Scientist: A lysine on one helix of the target sits among a phenylalanine, an aspartate and an arginine from the binder. The target is L-malyl-CoA/beta-methylmalyl-CoA lyase (citE1) from Haloarcula marismortui, and the binder is a nanobody, numbered sequentially rather than by an antibody scheme.

Target: MTRLCRTFQTAPAAIPNDNSAKFLVSGLTSKGFQAPDWLVPDIEDGTAPSMKDEAVDNIIEHIPDHADDFAGDILPRVEWAYDDANARERGIEQVTRLAEAVGEELDGFVFPKVGRLDDVRDAAGVIADAERDAGLPEGTLEMAIILETAPGRSDLREICQYATDSRLSGLVFGPVDYTAELGGRTLDGERPRWDGLLEALSNETSAADIVAIGGPFDQLFHERAGVTYYNAEGYADQVAYEATIGIDGSWSLHPKQTEQANRIHMPTVEEMERDLHKIESFNEAKREGTGAVVVDGQMVDEATYKNFANTVKTVRAIDETHPAQTEAYYDDDLLARARDVELIFG

Starting nanobody: QVQLQESGGGLVQPGGSLRLSCAASGYTFDHWEMSWVRQAPGEGREWVSYISESGGSTYYADSVKGRFTIARDNVKNTLYLLMDSLKSDDTAVYYCARGFNVHAKGTIRHGMDVWGQGTQVTVSS

Colleague: That is target K256, beside F100, D113 and R98 of the binder's CDR3 loop. Every structure and outcome here is computed by comparing predicted interfaces, not measured.

Scientist: Does H to L at position 31, in CDR1, do anything to binding at all?

Colleague: Yes, it greatly weakens predicted binding. The histidine grazes target T29, while leucine finds no steady partner. Binder E33 and E53 also lose contacts with target K22, though new contacts form with target V227 and Y229. The small local change hardly explains so large a drop.

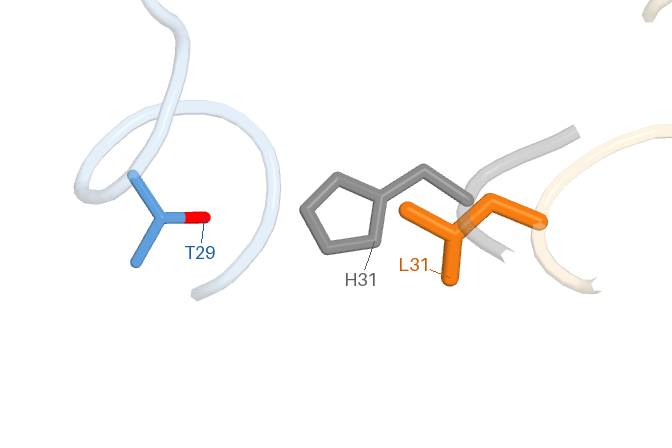
H to L at position 31, with the old side chain gray, the new one orange and target T29 blue. In every panel, a dashed line is a polar contact in that particular model; the text goes by what most predictions agree on, which may be fewer bonds.

Scientist: Does binding get worse or better with D to G at position 113?

Colleague: Far worse, the predictions say. The aspartate rests against target Y230 and K256 and forms a salt bridge with the lysine. With glycine, the binder cannot be placed reliably, perhaps because the charge is gone and the backbone is looser.

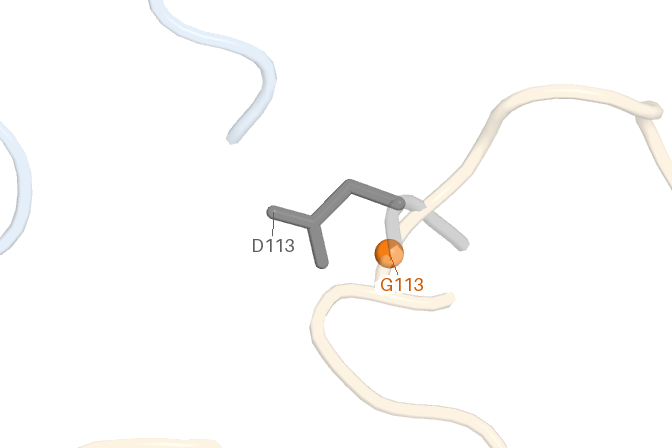
D to G at position 113, with the old binder laid onto the new pose.

Scientist: Tell me what K to H at position 105, in CDR3, does to affinity.

Colleague: It lowers predicted affinity sharply. The lysine forms salt bridges with target D45 and D177, plus a backbone hydrogen bond with D45. Histidine leaves the binding arrangement uncertain. Being shorter and mostly uncharged, it probably serves this acidic patch poorly.

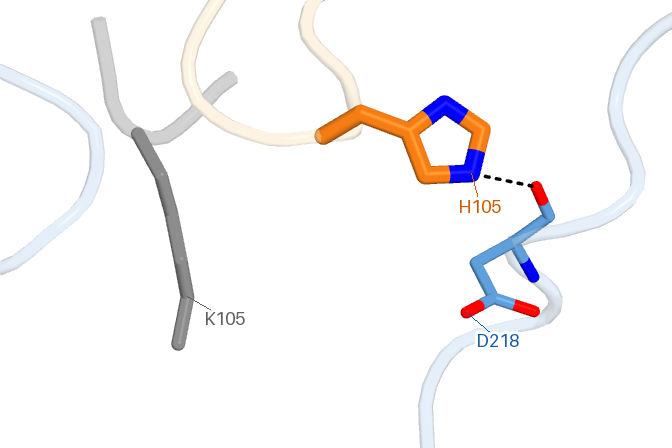
K to H at position 105 near target D218, with the old binder laid onto the new pose.

Scientist: Does D to E at position 113 have any effect?

Colleague: Yes, modelled binding is much weaker. Glutamate keeps the charge that pairs with target K256, yet no dependable complex emerges. Its extra methylene may fit badly beside target Y230 and K256.

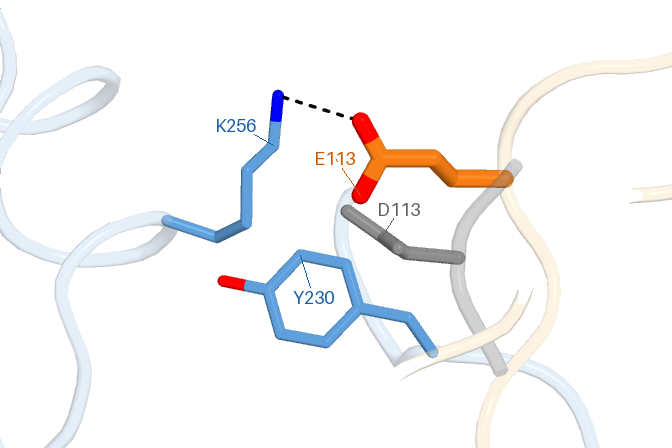
D to E at position 113, with target Y230 and K256.

Scientist: Is binding worse or better with W to Y at position 32, in CDR1?

Colleague: It is expected to be far worse. Tryptophan lies against target H254, and with tyrosine the prediction settles on no clear placement. The broader ring may be needed there.

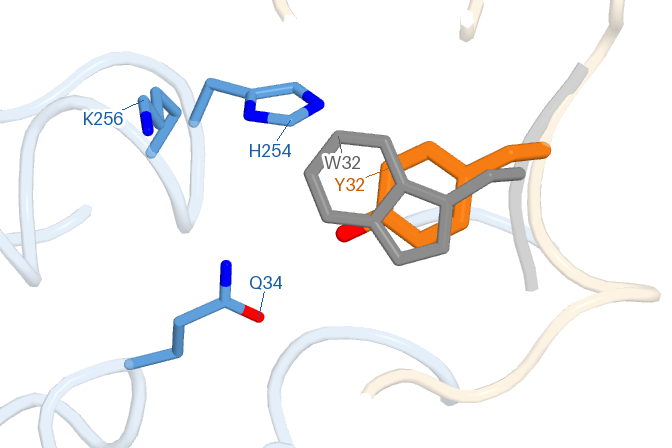
W to Y at position 32, with target Q34, H254 and K256.

Scientist: What does H to R at position 31 do to affinity?

Colleague: It raises predicted affinity, making this variant the current lead. Where histidine only brushes target T29, arginine rests against it and forms a hydrogen bond. Given the leucine result, reach and a polar tip seem to be what count.

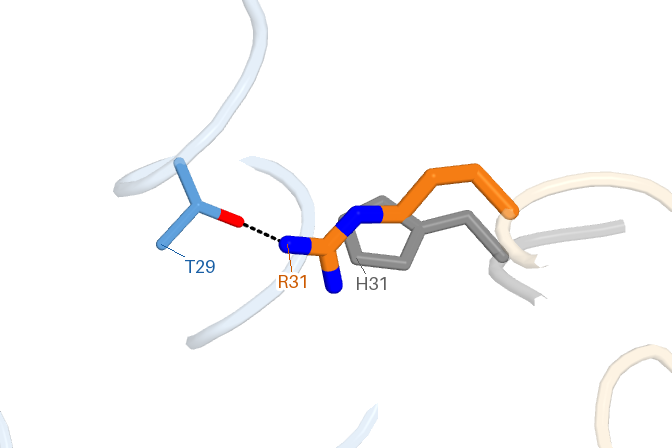
H to R at position 31, with target T29.

Scientist: On that lead, does A to F at position 104, in CDR3, change binding?

Colleague: Yes, it strengthens computed binding and is carried forward. Alanine has no steady contact, whereas phenylalanine meets target P216, D218 and L253, probably covering a partly hydrophobic surface. Elsewhere, binder R31 gains hydrogen bonds to target S26 and S30, and binder H103 reaches target P12, while binder R109 loses its bond to the backbone of target D218.

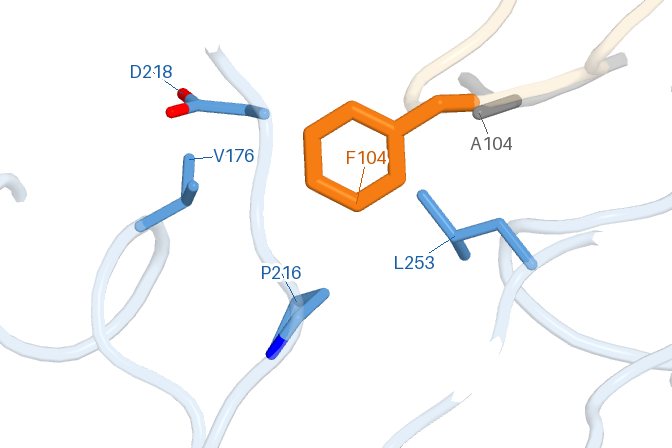
A to F at position 104, with target V176, P216, D218 and L253.

Scientist: This round combines H to K at position 103 and H to Y at position 110, both in CDR3. Worse or better?

Colleague: Most likely neither, by prediction, so the current lead stands. Lysine repeats the histidine's contact with target P12 and its hydrogen bond to the backbone of target G46. Binder Y110 bonds through its backbone to target T228, and binder V102 meets target H254, but binder E33 loses its salt bridge to target K22. Gains and losses may cancel.

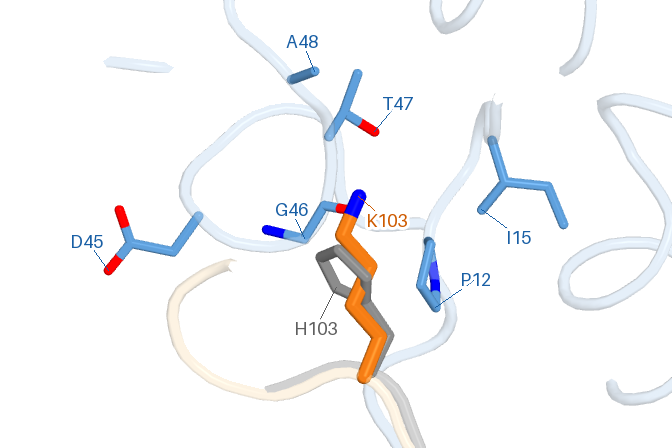
H to K at position 103, with target residues including P12, I15 and G46.

Scientist: What do H to V at position 110 and M to F at position 112 together do to affinity?

Colleague: They lower modelled affinity a great deal. In CDR3, M112 pairs its backbone with those of target T228 and Y230, along a strand. Phenylalanine keeps only the T228 link. Although valine adds a backbone bond to T228, binder R31 loses its bonds to target S26 and S30. Disturbed strand pairing is a plausible cause, but neither substitution can be blamed alone.

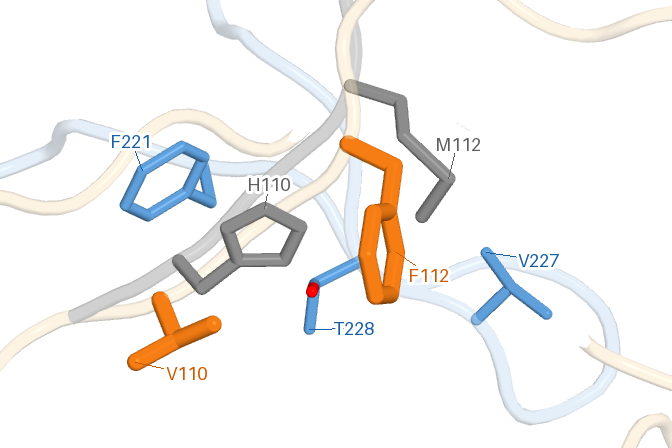
H to V at position 110 and M to F at position 112, with target F221, V227 and T228.

Scientist: Does H to S at position 103, with M to N at position 112, do anything?

Colleague: Yes, the pair weakens predicted binding. Serine touches target P12 and F23 but lacks the bond to target G46. Asparagine preserves the strand pairing and adds a bond to the backbone of target T228. Binder R31 again lets go of target S26 and S30. Those losses may outweigh the new contacts made by binder V37 and V102, though the two substitutions cannot be separated.

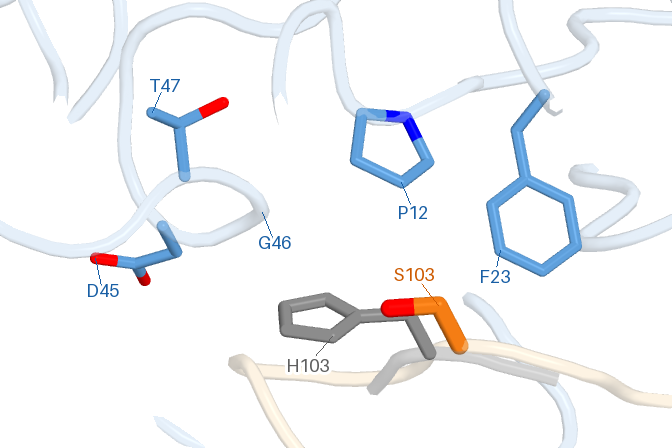
H to S at position 103, with target residues including P12, F23 and G46.

Scientist: Is binding worse or better with H to Y at both positions 103 and 110?

Colleague: Better, as modelled, and both tyrosines join the current lead. Y103 trades the histidine's hydrogen bond for broader contact with target P12, I15, P16 and G46, a largely nonpolar patch that should suit a larger ring. Y110, like the histidine, only skims target F221 and T228. The earlier round with K103 also carries Y110, so tyrosine is favored over lysine at 103, while the contribution of Y110 remains unclear.

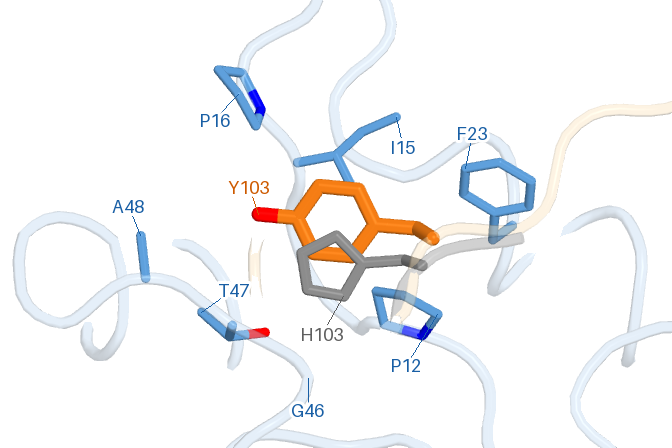
H to Y at position 103, with target residues including P12, I15, P16 and G46.

Scientist: Tell me what D to E at position 113 does to affinity in this lead.

Colleague: It lowers computed affinity, though less severely than before. Glutamate retains the contacts with target Y230 and K256, salt bridge included. Binder G106 gains a backbone bond to target D45, but binder E33, F100 and Y103 lose contacts with target K22, F221 and G46, respectively. Accommodating the longer side chain may shift the rest of the interface.

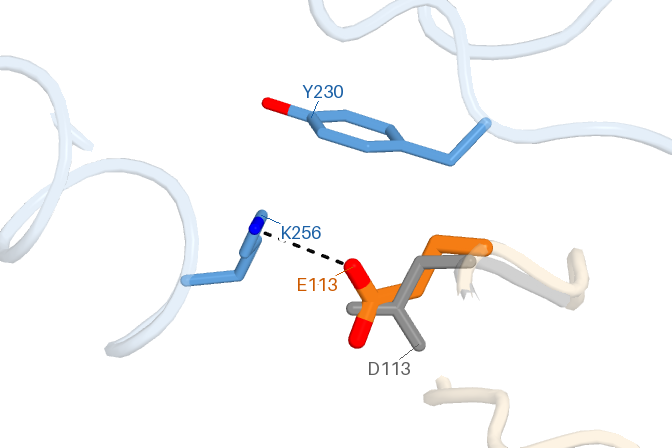
D to E at position 113, beside target Y230 and K256.

Scientist: Does F to V at position 100 affect binding?

Colleague: Yes, it is predicted to weaken it. Valine touches the same target residues, F221, Y230, H254 and K256, but presumably fills the space less fully. Despite some gains elsewhere, binder V102, Y103 and F104 lose contact with target L253, G46 and P216, respectively.

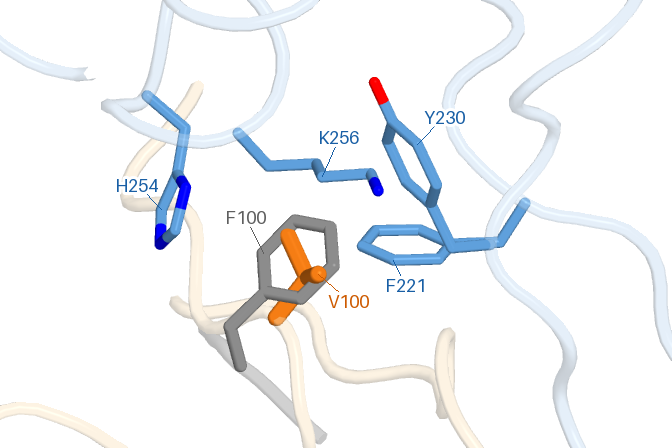
F to V at position 100, with target F221, Y230, H254 and K256.

Scientist: And K to R at position 105 with G to F at position 111, both in CDR3: worse or better?

Colleague: Far worse in the prediction, with no trustworthy placement of the binder. In the lead, K105 forms a salt bridge with target D45 and leans on target V176, while G111 lies just within reach of target F221 and T228. Either bulkier replacement could crowd the interface, but this round cannot tell which.

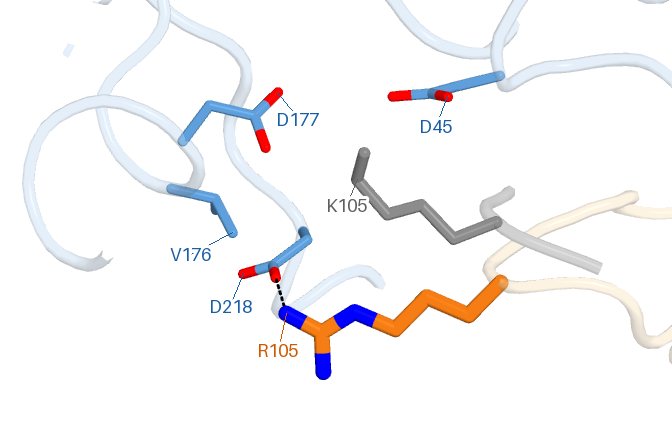
K to R at position 105, with target D45, V176, D177 and D218.

Scientist: Which design ranks best overall?

Colleague: The one carrying R31, Y103, F104 and Y110, which is predicted to bind far better than the start.

Its sequence: QVQLQESGGGLVQPGGSLRLSCAASGYTFDRWEMSWVRQAPGEGREWVSYISESGGSTYYADSVKGRFTIARDNVKNTLYLLMDSLKSDDTAVYYCARGFNVYFKGTIRYGMDVWGQGTQVTVSS

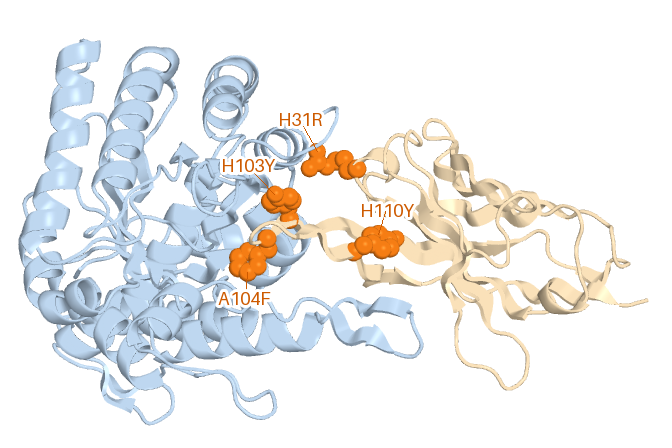
The final complex, with the target pale blue, the binder pale orange and side chains that differ from the start as orange spheres.

Scientist: So what does this target want from a binder?

Colleague: The predictions favor large aromatic side chains on the binder: W32 against target H254, F100 among target F221, Y230, H254 and K256, Y103 by target P12, I15 and P16, and F104 by target P216 and L253. They also favor a long hydrogen bond donor at 31 for target S26, T29 and S30, lysine at 105 for target D45, and aspartate at 113 for target K256, with the backbone at 112 paired to target T228 and Y230.

They disfavor leucine at 31, smaller side chains at 32 or 100, removing the charge at 105 or 113, and enlarging 105 and 111 together. At 113, even glutamate is best avoided, since length appears to matter along with charge.